Scientist: The target is a HigA family addiction module antitoxin from Comamonadaceae.

Target sequence: MTALHTPPHPGEVLREYLPVDMSVTEVALRIGVSRQAFSKLLNGKAGVSAEMACRLASALQTRAEFWLSLQQAFDLWQVRQSGLPKVQRLAGLAKQ

Starting nanobody, numbered sequentially along the chain: EVQLVESGGGLVQAGGSLRLSCVASGIPFSDIEMAWYRQPPGNERDWVATIGDQRGAKADSVKGRFTVSRDNAKNTLYLQMNSLEPEDTATYYCWDILRPIWGQGTLVTVSS

Predicted structure:
Amino acid sequence: MTALHTPPHPGEVLREYLPVDMSVTEVALRIGVSRQAFSKLLNGKAGVSAEMACRLASALQTRAEFWLSLQQAFDLWQVRQSGLPKVQRLAGLAKQ
Amino acid sequence: EVQLVESGGGLVQAGGSLRLSCVASGIPFSDIEMAWYRQPPGNERDWVATIGDQRGAKADSVKGRFTVSRDNAKNTLYLQMNSLEPEDTATYYCWDILRPIWGQGTLVTVSS
Repeated sequence: MTALHTPPHPGEVLREYLPVDMSVTEVALRIGVSRQAFSKLLNGKAGVSAEMACRLASALQTRAEFWLSLQQAFDLWQVRQSGLPKVQRLAGLAKQ
Repeated sequence: EVQLVESGGGLVQAGGSLRLSCVASGIPFSDIEMAWYRQPPGNERDWVATIGDQRGAKADSVKGRFTVSRDNAKNTLYLQMNSLEPEDTATYYCWDILRPIWGQGTLVTVSS
């Protein structure tokens, strides 16, 4: 509500991290994924998995956690925008 | 205690430039990823730019006009804003990507 914000999809950030003169095909080859899978990520049609985050971290000399944190922020925002379903509190969680 | 303090806002005419600063304390600044968000009057907060180590990404609406940077020795995040437009009028906030910690923001007003 008061802190509502629209985070970028990780692919939007990733496009800015790629070398200016390297094709999507060559990047995908170097990081060991299919061009189609990589293109989906860049276009916001797929998320960053933990494995993809590690590949990007190695290729771009970033932390893997950077890519995963972007994905986490986007996923949580996306769920909150669609309206949270009613969820009942589980009985007995405070028993210890 | 973690604190984020934005500064550098003000009134500027369209076409002008401003440099915003965000000084962080109580956090190992070099180990965190930061972002700039802005909240136009009466609207929700919008993403402006994100910076990991030394490279930044920017929203399409500010591409070519804004540059994000950081100086880890000074625990400071910067946003250089050029070619300002009235639509850039907003309160600008810096933010740790992993933590929902917001400062007070710095107001930028761009007059026509």

Colleague: All structures and binding effects here come from computation, not measurement.

Scientist: What does Asp31 to Ser do in the nanobody's CDR1?

Colleague: Predicted binding is essentially unchanged, so the starting design remains the parent sequence. Asp31 makes a backbone hydrogen bond to the target's Arg63, whereas serine only grazes that residue. Framework Glu44 also loses contact with the target's Leu4. Neither contact seems essential.

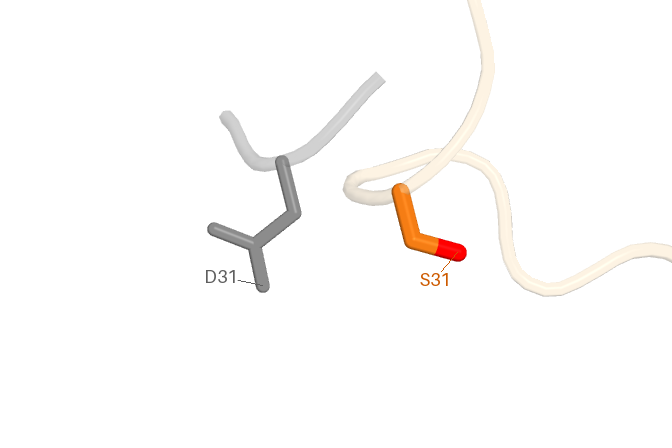
Asp31 to Ser, with no target residue near enough to draw; close-ups show old side chains in gray, new ones in orange and target residues in blue. These views use one predicted model apiece and draw its polar contacts as dashes; the text goes by what most predictions agree on, which may be fewer bonds.

Scientist: And Arg55 to Leu in CDR2, with Arg99 to Lys in CDR3?

Colleague: Predicted affinity decreases sharply, and the variant has no reliable docking position. Arg55 lies against the target's Tyr17 and hydrogen bonds with it and with the backbone of Leu60, while Arg99 has no lasting contact. Leucine is shorter and has no polar tip, making it the likelier cause, though the pair doesn't isolate it.

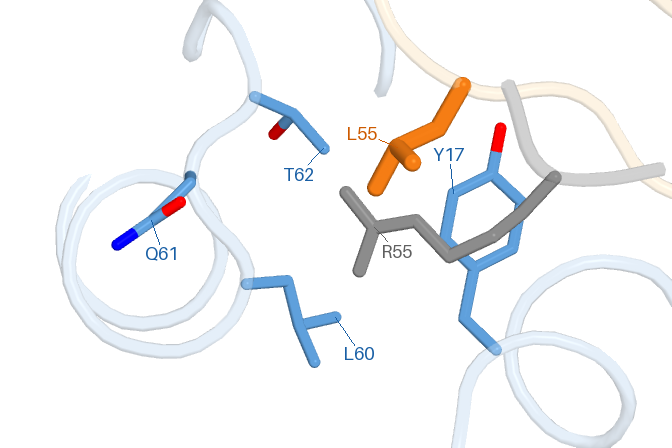
Arg55 to Leu, beside target Tyr17, Leu60, Gln61 and Thr62.

Scientist: How about Asp31 to Tyr with Gly52 to Leu?

Colleague: This variant ranks lower, and its placement is uncertain. In the parent sequence, both residues make backbone hydrogen bonds, Asp31 to the target's Arg63 and Gly52, in CDR2, to its Tyr17. Either bulkier replacement might crowd the interface.

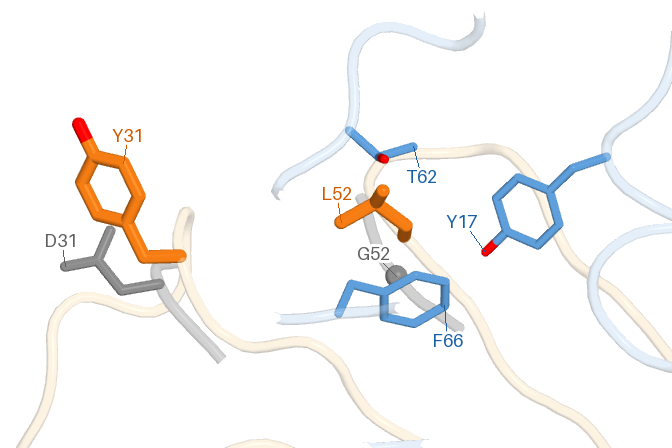
Gly52 to Leu and Asp31 to Tyr, with target Tyr17, Thr62 and Phe66.

Scientist: What if Arg55 to Leu comes with Lys58 to Met, also in CDR2?

Colleague: Predicted binding is weaker, with no dependable model of the complex. Lys58 only skims the target's Glu12 and Glu16, although its positive charge may suit them. Losing Arg55's hydrogen bonds is again a plausible explanation.

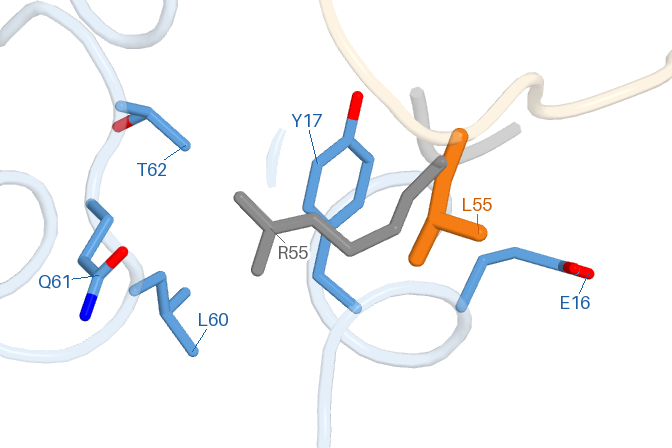
Arg55 to Leu, with target Glu16, Tyr17, Leu60, Gln61 and Thr62.

Scientist: What about Leu98 to Lys in CDR3?

Colleague: It ranks about level with the parent sequence, which is retained. Both side chains rest on the target's Ser69, but lysine puts a positive charge near its Arg63. Framework Tyr37 gains contact with target Pro7, while Glu44 loses Leu4. These effects may be small or may cancel.

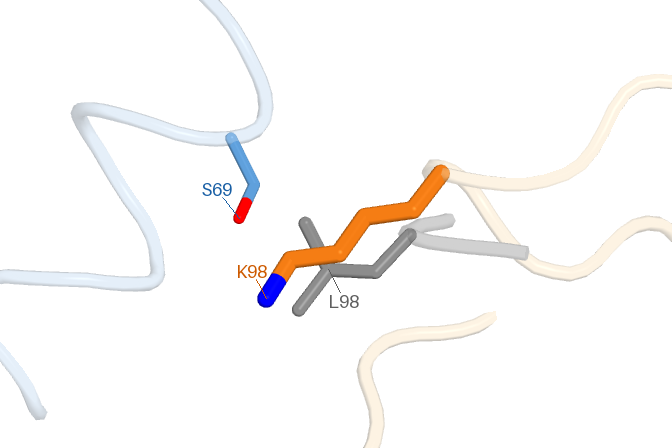
Leu98 to Lys, next to target Ser69.

Scientist: Suppose we combine Glu33 to Arg in CDR1 with Thr50 to Asn in CDR2?

Colleague: That is predicted to destabilize the complex greatly, leaving no clear binding mode. Glu33 forms a salt bridge with the target's Arg63, and both original residues press against its Phe66. Arginine would replace attraction with repulsion, and asparagine lacks threonine's methyl group for meeting an aromatic ring. Either could contribute.

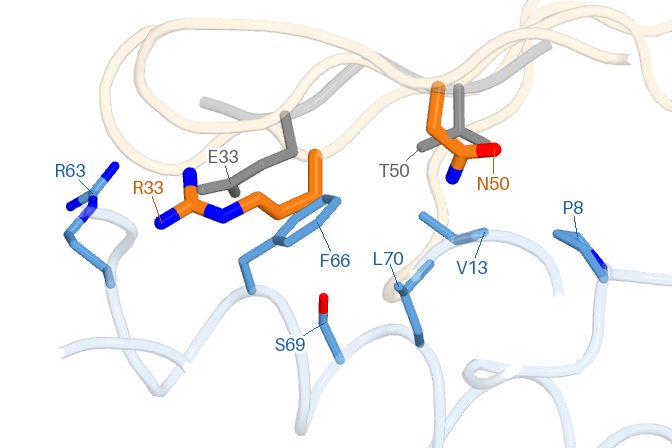
Thr50 to Asn and Glu33 to Arg, among target residues including Val13, Arg63 and Phe66.

Scientist: And Gly56 to Leu in CDR2, together with Leu98 to Ile?

Colleague: Predicted affinity increases, and this variant becomes the parent sequence. Where Leu98 met the target's Ser69, the differently branched isoleucine fits against Arg63, Glu65 and Phe66. Gly56 only brushed target Glu16, and leucine only brushes Glu16 and Tyr17. The broader packing at 98 may explain the gain, but neither mutation is tested alone.

Other contacts shift too. The nanobody's Tyr37 reaches Pro7, Glu44 hydrogen bonds to Thr6, and Arg55's bond with Tyr17 switches to the target's backbone. Asp31 and Glu33 lose their hydrogen bond and salt bridge to Arg63.

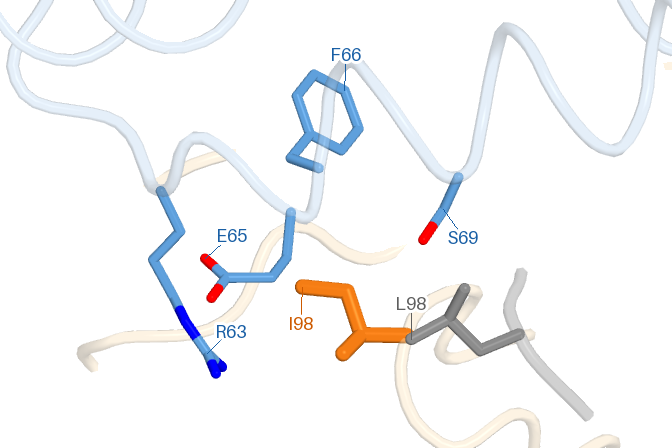
Leu98 to Ile, with target Arg63, Glu65, Phe66 and Ser69.

Scientist: What happens with Pro100 to Asn in CDR3?

Colleague: The variant ranks far lower. Proline only just reaches the target's Thr2, asparagine has no persistent contact, and the nanobody's Ile97 loses target Ser69. Those small changes hardly explain the drop. Proline restricts the backbone, so it may hold CDR3 in a useful shape.

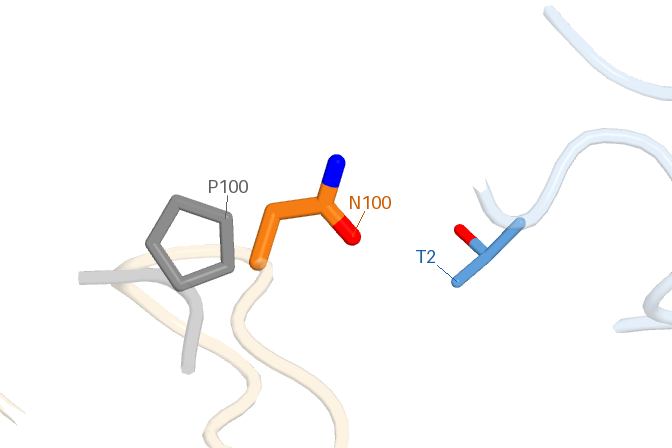
Pro100 to Asn, near target Thr2.

Scientist: How does Arg55 to Leu fare with Ile97 to Val in CDR3?

Colleague: Predicted binding is much weaker, and no trustworthy arrangement emerges. In the parent sequence, Arg55 lies against the target's Tyr17 and Leu60 and bonds to Tyr17's backbone, while Ile97 sits on Phe66, Ser69 and Leu70. Both replacements are smaller, so either site could lose contact.

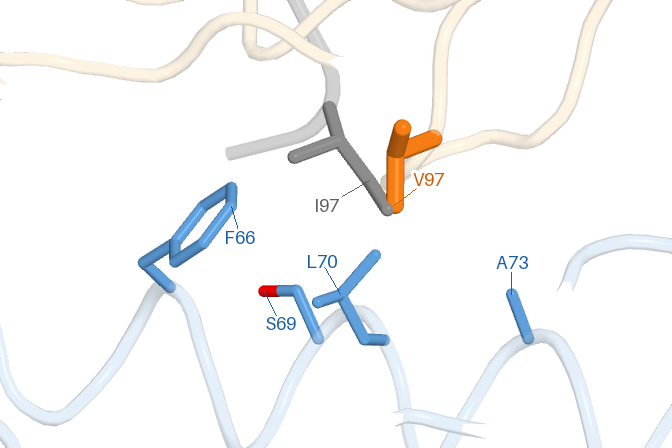
Ile97 to Val, with target Phe66, Ser69, Leu70 and Ala73.

Scientist: And Gly52 to Ser with Arg55 to Leu?

Colleague: Here predicted affinity decreases steeply, without a settled position on the target. Gly52 makes only slight contact with the target's Tyr17 in this parent sequence, so both mutations affect the same patch. Leucine cannot supply arginine's side-chain hydrogen bond, but serine's own effect remains unclear.

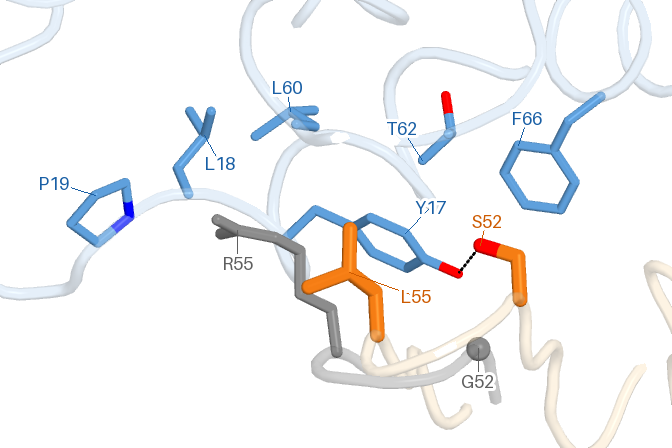
Arg55 to Leu and Gly52 to Ser, near target residues including Tyr17, Leu60 and Phe66.

Scientist: What about Ala59 to Leu in CDR2, with Ile98 to Val?

Colleague: The pair is predicted to destabilize the complex severely, and the docking is unresolved. Ala59 sits at the edge of contact with the target's Glu12, where leucine may be too large. Valine could also fill less of the space Ile98 occupies against target Arg63, Glu65 and Phe66. The two effects can't be separated.

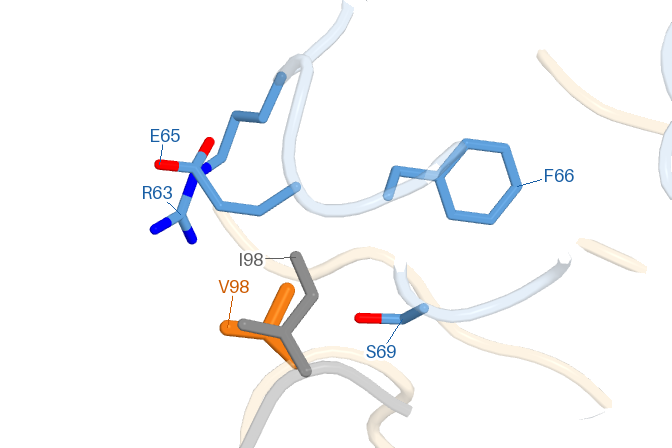
Ile98 to Val, overlaid on the parent sequence's pose, with target Arg63, Glu65, Phe66 and Ser69.

Scientist: What if Gly52 to Ser is paired with Ile97 to Val?

Colleague: Predicted binding is stronger, and both mutations enter the parent sequence. Where glycine hardly met the target's Tyr17, Ser52 packs against it and hydrogen bonds through both backbone and side chain. Val97 keeps Phe66 but gives up Ser69 and Leu70. The nanobody's Glu33 regains its salt bridge with Arg63 and also bonds to that residue's backbone.

Serine's small, polar side chain looks helpful, though the credit belongs to the pair. Since each mutation ranked far lower alongside Arg55 to Leu, that leucine now looks the likely cause of those losses.

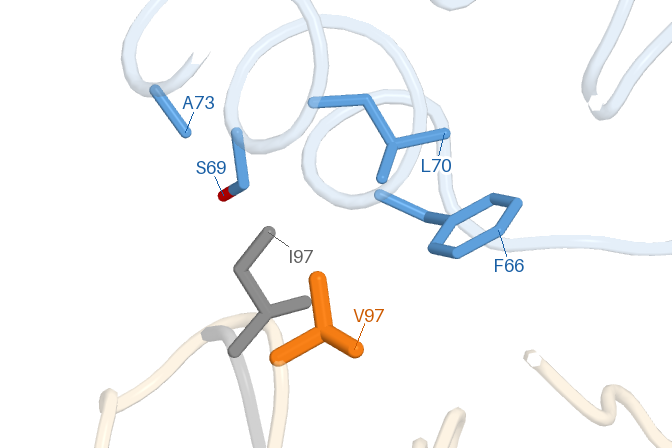
Ile97 to Val, beside target Phe66, Ser69, Leu70 and Ala73.

Scientist: And Glu33 to Asp by itself?

Colleague: It is predicted to stabilize the complex and is carried into the parent sequence. Aspartate keeps the salt bridge with the target's Arg63 and the contact with Phe66, but loses the bond to Arg63's backbone. Meanwhile, the nanobody's Arg55 gains a hydrogen bond to the backbone of Leu60. The shorter acid may let the surfaces fit together better while preserving the charge pair.

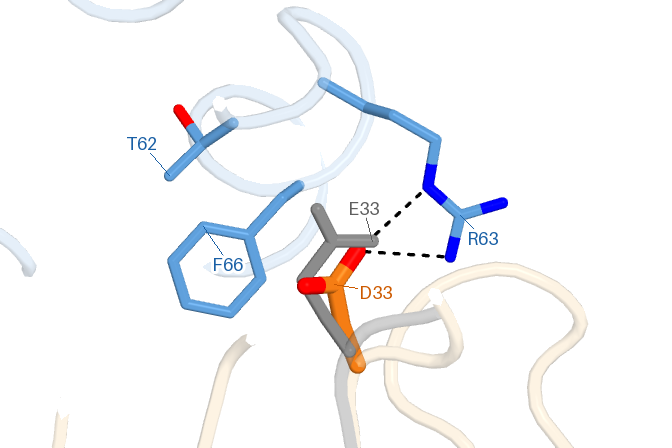
Glu33 to Asp, with target Thr62, Arg63 and Phe66.

Scientist: How about Ile32 to Asp in CDR1, with Arg55 to Leu?

Colleague: This variant ranks much lower and has no convincing bound orientation. Ile32 has only marginal contact with the target's Arg63, though replacing it with a charge could disturb CDR1. Leu55 would forfeit arginine's bonds to the backbones of target Tyr17 and Leu60, consistent with the earlier losses.

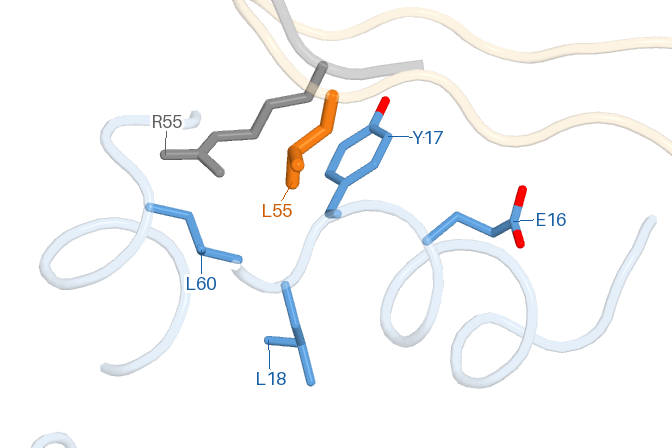
Arg55 to Leu, overlaid on the parent sequence's pose, with target Glu16, Tyr17, Leu18 and Leu60.

Scientist: What does Ile98 to Pro do?

Colleague: Predicted affinity decreases greatly, and the nanobody can't be placed with confidence. Proline probably cannot match isoleucine's reach across the target's Arg63, Glu65 and Phe66, and its ring may distort the CDR3 backbone.

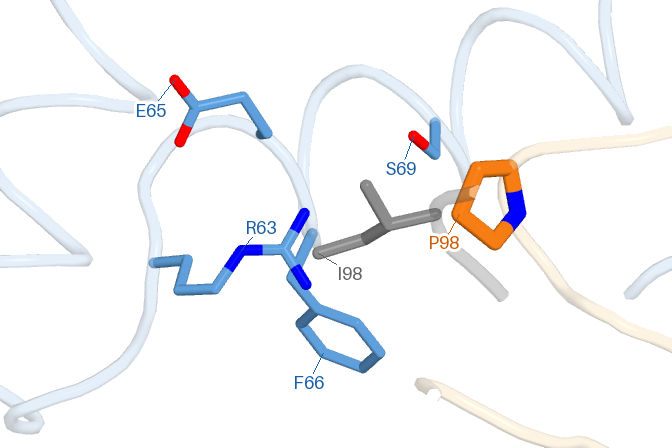
Ile98 to Pro, with target Arg63, Glu65, Phe66 and Ser69.

Scientist: And Ile32 to Asp with Pro100 to Asn?

Colleague: Predicted binding is far weaker, again without a well-defined complex. Ile32 scarcely reaches the target's Arg63 and Pro100 has no stable contact, so direct interactions explain little. Pro100 to Asn already ranked far lower alone and may be enough here.

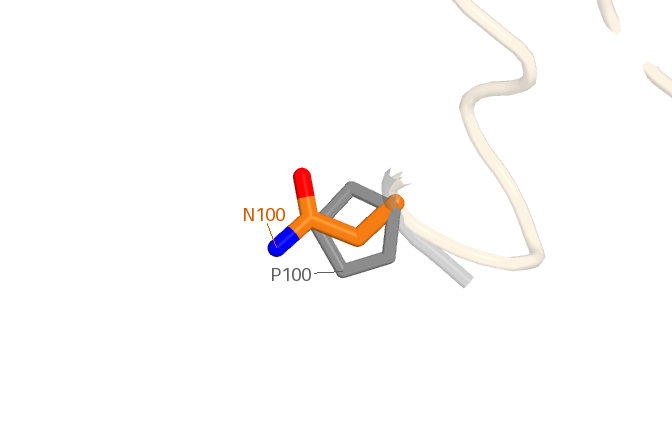
Pro100 to Asn, overlaid on the parent sequence's pose, with no target residue near enough to draw.

Scientist: Which design comes out best overall?

Colleague: The one carrying Glu33 to Asp, Gly52 to Ser, Gly56 to Leu, Ile97 to Val and Leu98 to Ile. It ranks far higher than the start, with a confidently predicted interface.

Final sequence: EVQLVESGGGLVQAGGSLRLSCVASGIPFSDIDMAWYRQPPGNERDWVATISDQRLAKADSVKGRFTVSRDNAKNTLYLQMNSLEPEDTATYYCWDVIRPIWGQGTLVTVSS

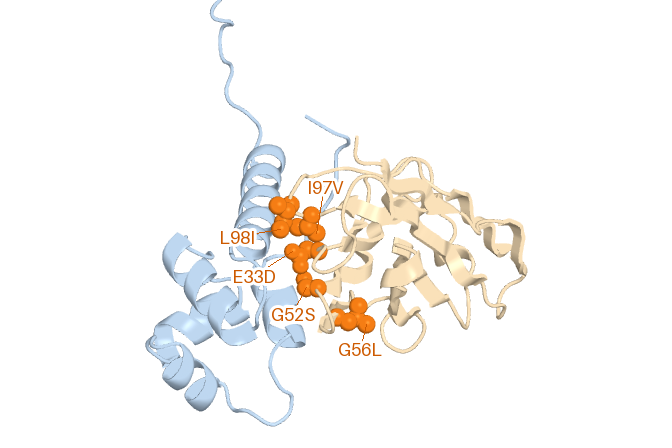
The whole final complex, with the target in pale blue, the nanobody in pale orange and the changed side chains as orange spheres.

Scientist: So what does this target want from a binder?

Colleague: Around the target's Arg63 and Phe66, the predictions favor an acid at binder position 33, preferably aspartate, with Thr50 and the branched, nonpolar Val97 and Ile98 against the ring. At the target's Tyr17 and Leu60, they favor a small hydrogen-bonding residue at 52 and a long arginine at 55 that reaches the backbone.

The framework carries much of the rest, although no variant tests it. Tyr37, Glu44, Arg45 and Trp102, joined by CDR3's Trp95, hold the target's N-terminal loop around His5. Trp47 covers target Pro8, Glu12 and Val13, and Lys63 pairs with target Glu16.

The predictions argue against proline at 98, against asparagine replacing Pro100, and against leucine at 55, which ranks lower with every partner tried. A positive charge at 33 and extra bulk at 52 or 59 also look unfavorable, though each appears only alongside another mutation.